# Nanobody mutations at an interface with D-aminoacyl-tRNA deacylase

The target was bacterial D-aminoacyl-tRNA deacylase.

Target sequence: MIALIQRVEKSWVKVNGEQIAAIGRGYNILLGVMEGDTYEDVTKLVRKVLALRIFPNEEGKMDRNIVQVVGEVLVVSQFTLAGRIKKGNRPDFTGAMEPKGAKTLYELFIEVLSRELTVASGEFGAMMEVGIVNDGPVTIIADSKTL

Starting nanobody sequence: EVQLVESGGGLVQPGGSLRLSCAASGRTSSLFFMAWFRQAPGQEREFVAGIILSTDYPLYADSVRGRFTNSRDNSKNTLYLQMNSLRAEDTAVYYCAAVEKFKHVRPRRPDGMDYWGQGTLVTVSS

A model of the two together, with the target as the first chain:
């Protein structure tokens, strides 16, 4: 399971011109569910997201986690994180989990994370306009299979 | 808006069973999650069981796993809690609650619920 984590000052999702979700300071997370992922991959990524120390302290060093700064999370489904481009210029997405199983694990990721944080989400499988105001920027790719 | 109405509370002996119902009405398609919470006298509301509505994925607190079962009817308007092997410590007011999709999802936290029912009393008495 892949989480593309971006530190934001604000982030939002629109569907059909309507804003359905928004956060302030925290993370935008693009979440890709891979074939063979389980609930264990969900819990592993959530623990990393909670513990990750990428917010500055009073000296400007990356020292605080999202819980310490009372940050929010916007979770957006992104199966294209499975994309492979090694063969030609058309991405191969066969590493992505099928939509029904992917939706289950995506919603479980939201539920587990929301035990500790305020979590907003996009609409799974919709065409979305995602607004991301990077803070830094700071972008981290977390892969549950290599943690 | 969504309205939640609980029923099925009552007095039951230890080891007995009871089935709670939560009837939901209004814009129920906007919901992400429905749950049961309980509150014993002098305590905070605690999560008991819940269901992710889009996938019917059930969730349980550790204290009730194996004894309580969440389910929904085919109409998707009623959430049930089947409570088996009841104990004195299960005595509480039981609340149905729900949270909307997309915005600030907090499915296990009382302060994250968008809608509450009135509560139904369950008393387990020897």
């Amino acid at each position: 399971m892949i989480a593309l984590i971006q530190r934001v000052e604000k982030s939002w999702v629109k569907v059909n011109g309507e804003q359905i979700a928004a956060i302030g300071r925290g993370y935008n997370i693009l979440l890709g569910v891979m074939e063979g992922d389980t609930y264990e991959d969900v819990t592993k990524l959530v623990r990393k997201v909670l513990a990750l120390r990428i917010f500055p302290n009073e000296e400007g060093k990356m020292d605080r986690n999202i819980v310490q700064v009372v940050g929010e999370v916007l979770v957006v489904s992104q199966f294209t994180l499975a994309g492979r481009i090694k063969k030609g210029n058309r991405p191969d997405f066969t590493g992505a989990m099928e939509p029904k199983g992917a939706k289950t694990l995506y919603e479980l990721f939201i539920e587990v994370l929301s035990r500790e944080l305020t979590v907003a989400s996009g609409e799974f499988g919709a065409m979305m306009e995602v607004g991301i105001v990077n803070d830094g920027p700071v972008t981290i790719i977390a892969d549950s299979k290599t943690l | 808006e969504v309205q939640l109405v609980e029923s099925g509370g009552g007095l039951v002996q230890p080891g007995g069973s009871l089935r709670l119902s939560c009837a939901a009405s209004g814009r129920t398609s906007s919901l992400f999650f429905m749950a049961w919470f309980r509150q014993a006298p002098g305590q905070e509301r605690e999560f008991v069981a819940g269901i992710i509505l889009s996938t019917d994925y059930p969730l349980y607190a550790d204290s009730v796993r194996g004894r309580f079962t969440n389910s929904r009817d085919n109409s998707k308007n009623t959430l049930y809690l089947q409570m088996n092997s009841l104990r004195a410590e299960d005595t509480a007011v039981y609340y149905c609650a729900a949270v909307e999709k997309f915005k600030h999802v907090r499915p296990r936290r009382p302060d994250g619920m968008d809608y509450w029912g009135q509560g139904t009393l369950v008393t387990v008495s020897s």

All structures and binding outcomes were computed rather than measured.

## P107→H

The starting nanobody was the first template, the best design so far against which a variant was compared. Its CDR3 residue P107 rested against target E111. The binder bearing P107→H was predicted to engage the target far less tightly than the template. No reliable bound arrangement emerged, possibly because the rigid imidazole ring fitted poorly against the target helix. The mutation was dropped.

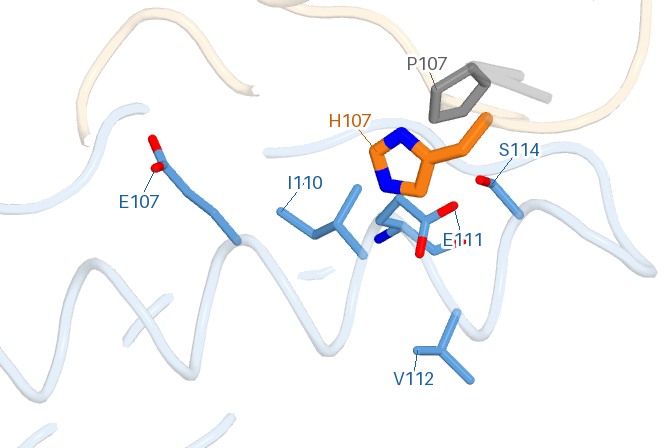
P107→H is overlaid on the template's pose, with the old side chain gray, the new one orange and target residues, including I110, E111 and S114, blue. In every panel, a dashed line is a polar contact in that particular model; some don't hold up in repeat predictions, and the text doesn't count them.

## F32→R and T55→D

Binder F32 in CDR1 lay against target E107, and binder T55 in CDR2 against target T104. The pair appeared highly detrimental to predicted binding and was discarded. The binder could not be placed with confidence. Both mutations put charges at packing positions, where shedding water may have been costly.

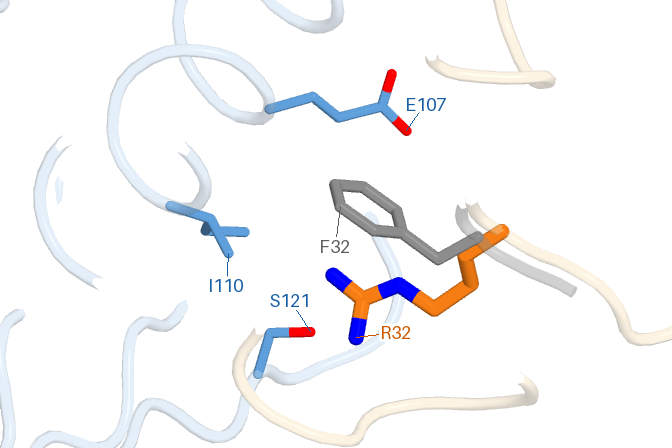
F32→R is overlaid on the template's pose beside target E107, I110 and S121.

## F32→M, S54→N, F102→L and R106→P

Binder F32 and S54 both contacted target E107. In CDR3, F102 touched target I20, G122 and E123, while R106 hydrogen-bonded to target T118 and the backbone of S114 and L117. Once these mutations were made, the binder was expected to grip far more loosely, so the template stood. Its position was uncertain. Proline cannot donate arginine's hydrogen bonds, although any of the four changes could have contributed.

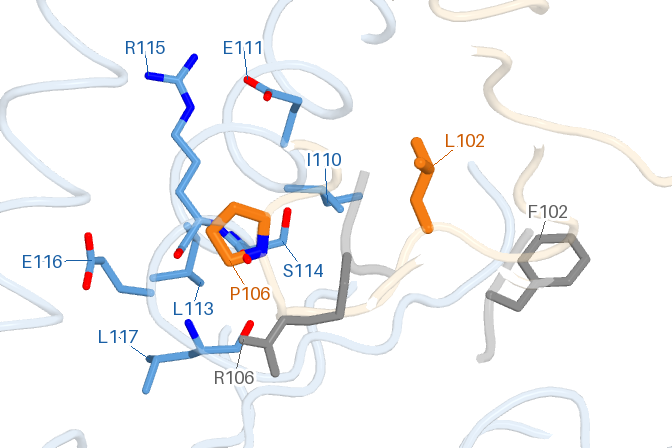
R106→P and F102→L are superimposed on the template's pose with target S114, R115, E116 and L117.

## T55→L and R109→N

Binder T55 met target T104, whereas binder R109 in CDR3 only grazed target R115. According to the model, the pair likely diminished binding greatly, and it was not kept. No dependable contacts were available to explain this, though the larger leucine may have crowded the target helix.

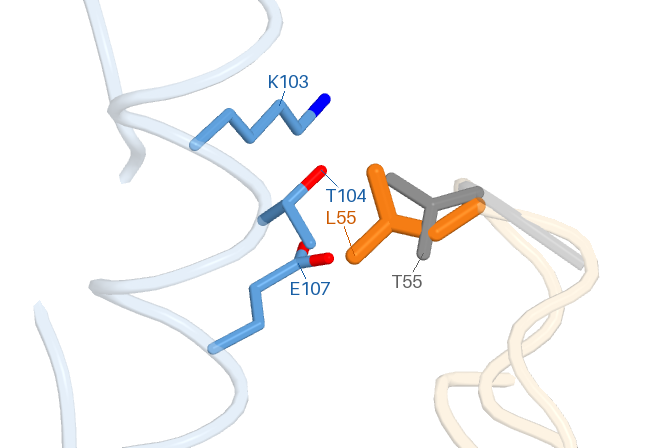
T55→L is overlaid on the template's pose near target K103, T104 and E107.

## S54→G

Binder S54 in CDR2 formed a hydrogen bond to target E107. The binder bearing S54→G was predicted to engage the target much less tightly, and serine was retained. The variant had no well-defined binding mode. This single change suggested that the hydroxyl's bond to the carboxylate mattered, although glycine could also have loosened the loop.

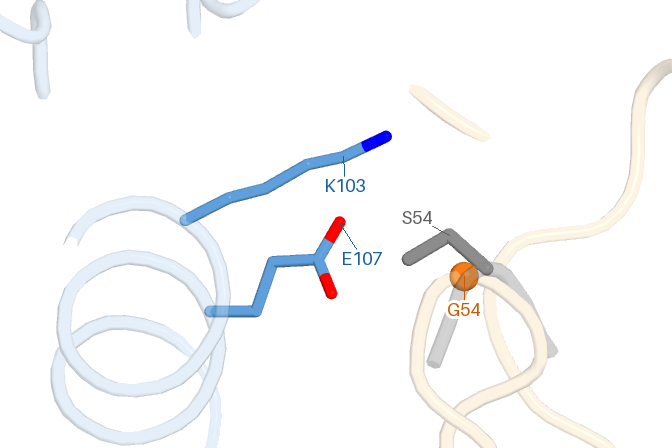
S54→G is shown with target K103 and E107.

## F32→P and I52→K

Binder F32 and the CDR2 residue I52 both leaned on target E107. The mutations appeared severely detrimental to computed binding and were rejected. No convincing complex was obtained, even though lysine could in principle pair with glutamate. Lost nonpolar packing or distortion of CDR1 by proline may have been responsible.

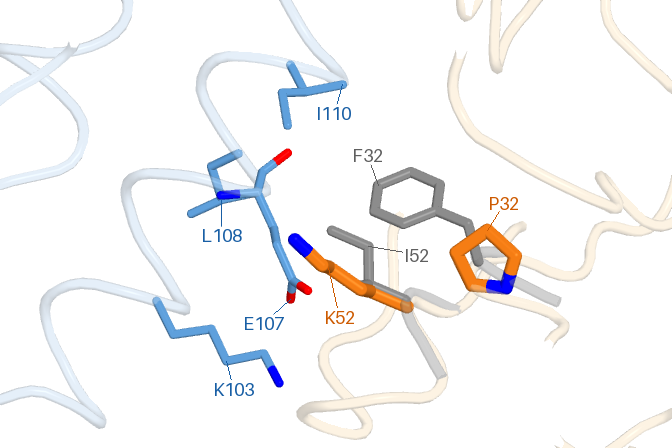
I52→K and F32→P are superimposed on the template's pose with target K103, E107, L108 and I110.

## H104→S, V105→I, P107→E and R109→Y

Binder H104 and V105 made backbone hydrogen bonds with the target strand at V119, and also contacted target E72 and I110, respectively. Binder P107 touched target E111, and binder R109 brushed target R115. With these mutations, the binder was expected to grip far more loosely, leaving the template unchanged. Its contacts were unresolved. Repulsion between the new glutamate and target E111 was one possible cause.

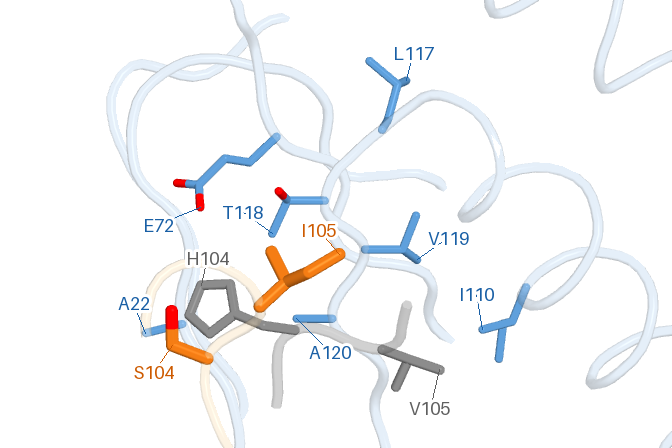
V105→I and H104→S are overlaid on the template's pose near target E72, I110, T118 and V119.

## Y57→F, F102→E, H104→F and R109→Y

Binder Y57 in CDR2 covered target T104 and L108. In CDR3, F102 lay against target I20, G122 and E123, H104 hydrogen-bonded to target E72, and R109 skimmed target R115. The model indicated that the set likely weakened binding sharply, and it was abandoned. No trustworthy placement was found. Glutamate near target E123 or loss of histidine's side-chain hydrogen bond could have contributed.

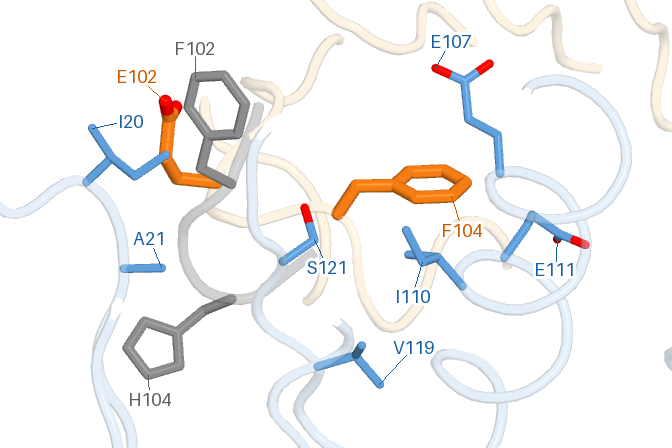
H104→F and F102→E are superimposed on the template's pose with target I20, V119 and S121.

## D56→N, F102→H, H104→P and R108→Y

Binder D56 in CDR2 had no consistent target contact. In CDR3, F102 and H104 paired with the backbone of target S121 and V119, and R108 formed a salt bridge with target E111 while lying near the like-charged R115. The binder bearing these mutations was predicted to engage the target far less tightly and was set aside. Its orientation was undetermined. Loss of the salt bridge was a plausible cause, but was not tested alone.

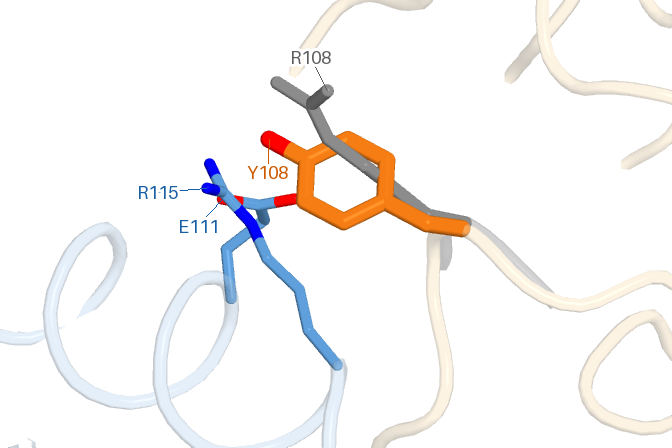
R108→Y is overlaid on the template's pose beside target E111 and R115.

## Y57→W and F102→L

Binder Y57 contacted target T104 and L108, and binder F102 contacted the target patch around I20 and E123. The pair appeared strongly detrimental to modelled binding and was not adopted. New contacts could not be assigned reliably. Both replacements were hydrophobic, suggesting that shape mattered at one or both sites.

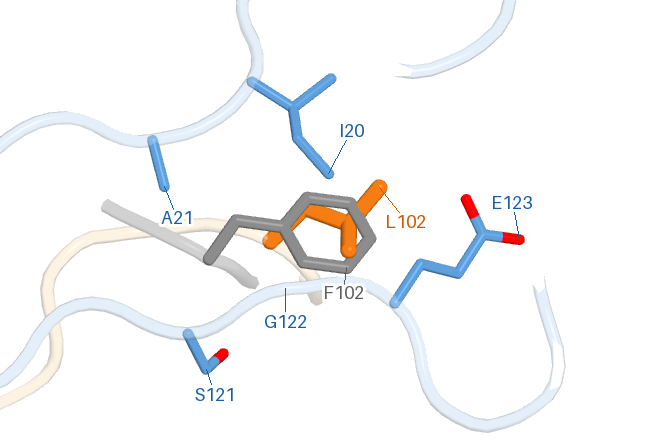
F102→L is shown with target I20, S121, G122 and E123.

## F32→R

Binder F32, which rested on target E107, was here mutated alone. Once F32→R was made, the binder was expected to grip much more loosely, so phenylalanine stayed. The bound geometry was again uncertain. Arginine was thus sufficient for a large predicted loss without T55→D. Together with the methionine and proline variants, this suggested that aromatic packing suited the site better than a complementary charge.

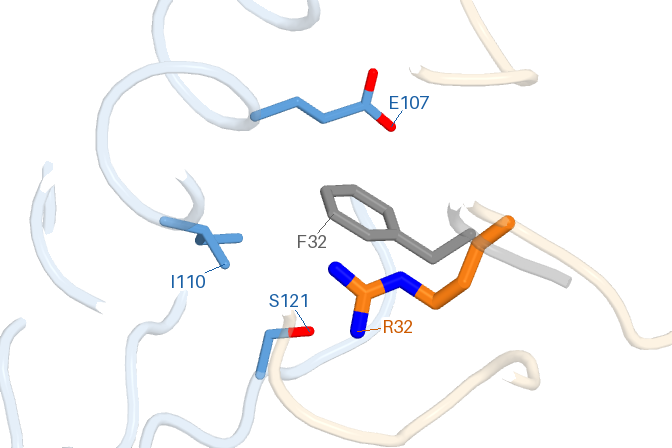
F32→R is superimposed on the template's pose with target E107, I110 and S121.

## T55→S, F102→H, H104→P and P107→L

Binder T55 and P107 touched target T104 and E111, respectively. Binder F102 lay against target I20, G122 and E123, and binder H104 hydrogen-bonded to target E72 and V119. According to the model, the combination likely enhanced binding, and it became the template.

Binder H102 kept contact with target I20 and the backbone pairing with S121, adding hydrogen bonds to target E123 and the backbone of S121 and G122. Binder L107 touched target E111 and S114 and made a backbone hydrogen bond with the latter. Binder P104 exchanged histidine's bonds for contact with target A120, while binder S55 only grazed target T104 and E107.

Elsewhere, binder F32 reached target I110 and binder I52 reached target L108. Binder V105 lost target I110, and binder R106 lost its bonds to the target backbone. The new hydrogen bonds may have outweighed the losses, but no mutation could be credited individually. F102→H and H104→P had also occurred in a rejected variant, so the accompanying mutations evidently mattered.

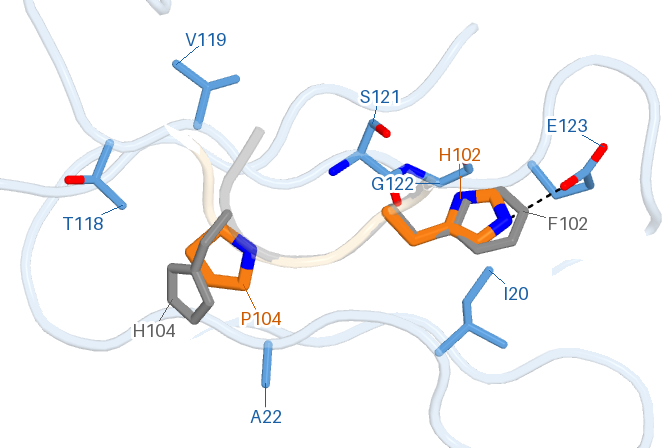
F102→H and H104→P are shown with target I20, V119, S121, G122 and E123.

## F32→G, Y57→R, L59→E and R108→K

Binder F32 touched target E107 and I110, and binder Y57 touched target T104 and L108. Target E111 met both binder L59 in CDR2 and, through the salt bridge, binder R108. The binder bearing these mutations was predicted to engage the target far less tightly than the new template, which was retained. No credible docking emerged. Stripping nonpolar cover from the helix and placing an acid beside target E111 were both plausible causes.

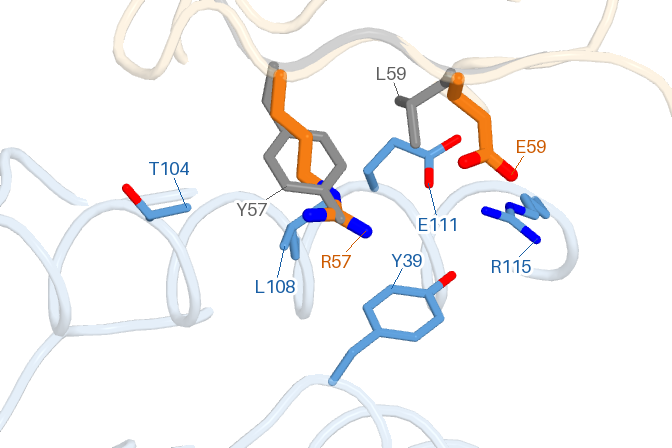
Y57→R and L59→E are overlaid on the template's pose near target T104, L108, E111 and R115.

## L53→V and L107→R

Binder L53 in CDR2 made no persistent target contact, while binder L107 lay against target E111 and S114. The pair appeared beneficial to predicted binding and was carried forward.

Binder R107 preserved the packing and backbone bond with target S114 and added a hydrogen bond to the backbone of target V119. Binder V53 likewise lacked a steady partner, and binder R106 lost its packing against target T118. Arginine's long side chain, linking the target's helix and strand, was the likelier source of the gain, although it was not isolated.

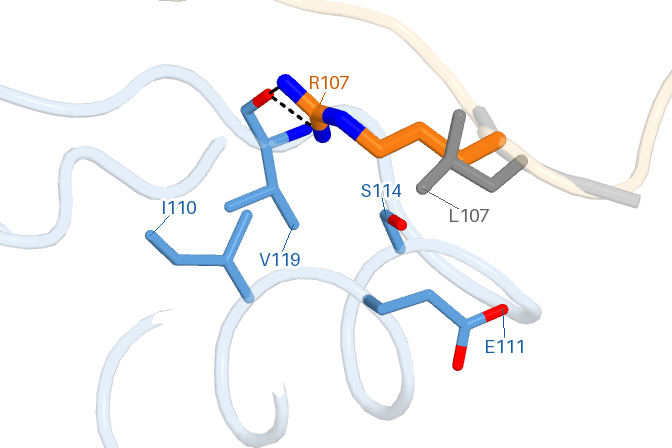
L107→R is shown with target I110, E111, S114 and V119.

## F33→L

Binder F33 in CDR1 made only marginal contact with target E111. Once F33→L was made, the binder was expected to grip more tightly than the template, and the mutation was kept. L33 had no stable target contact, but its neighbor F32 gained one with target E111. The benefit was probably indirect, with the smaller side chain letting F32 settle against the helix.

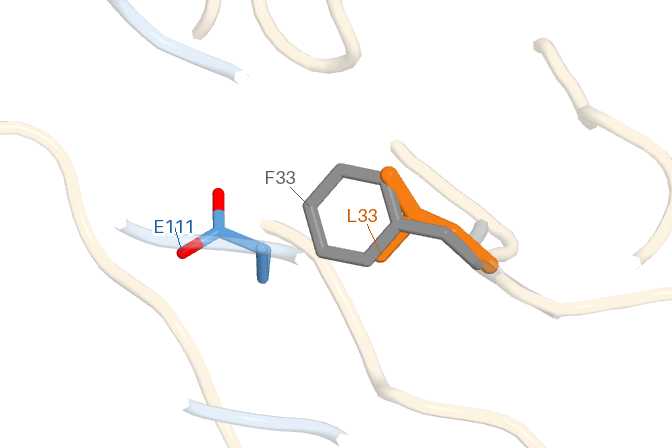
F33→L is shown with target E111.

## The final design and the target's preferences

The best design combined F33→L, L53→V, T55→S, F102→H, H104→P and P107→R. Its interface was modelled with confidence, and its predicted binding was far better than that of the starting nanobody.

Final sequence: EVQLVESGGGLVQPGGSLRLSCAASGRTSSLFLMAWFRQAPGQEREFVAGIIVSSDYPLYADSVRGRFTNSRDNSKNTLYLQMNSLRAEDTAVYYCAAVEKHKPVRRRRPDGMDYWGQGTLVTVSS

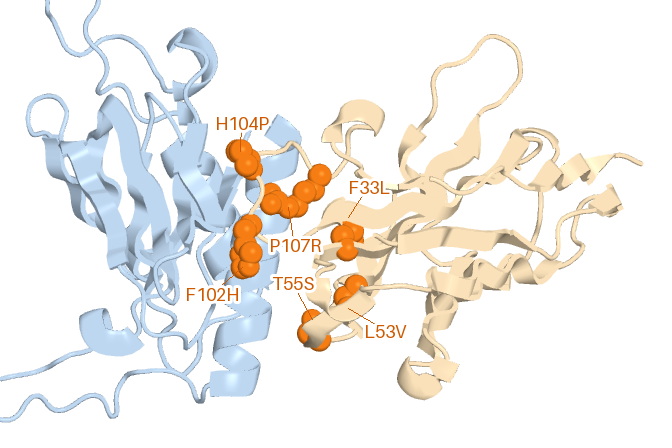
The final complex is shown with the target pale blue, the binder pale orange and side chains that differ from the start as orange spheres.

Along the target helix from T104 to E111, the predictions favored uncharged binder side chains: aromatic F32 and Y57, aliphatic I52 and L59, a small residue at 55, and the S54 hydroxyl bonded to target E107. Single mutations supported this most directly for F32 and S54. Just behind these contacts, leucine was preferred to phenylalanine at binder position 33.

In CDR3, they favored hydrogen bonding to the target's backbone. Binder H102 offered a polar ring to target S121 through E123, binder P104 sat against target A120, and binder V105 paired with target V119. Long, basic side chains suited binder positions 107 and 108, the first spanning target S114 and V119 and the second forming the salt bridge with target E111.

The predictions disfavored arginine at binder position 32, glycine at 54 and histidine at 107. Less directly, combined mutations argued against adding charges at binder positions 52, 55, 57 and 59, placing acids at 102 or 107, or replacing R108.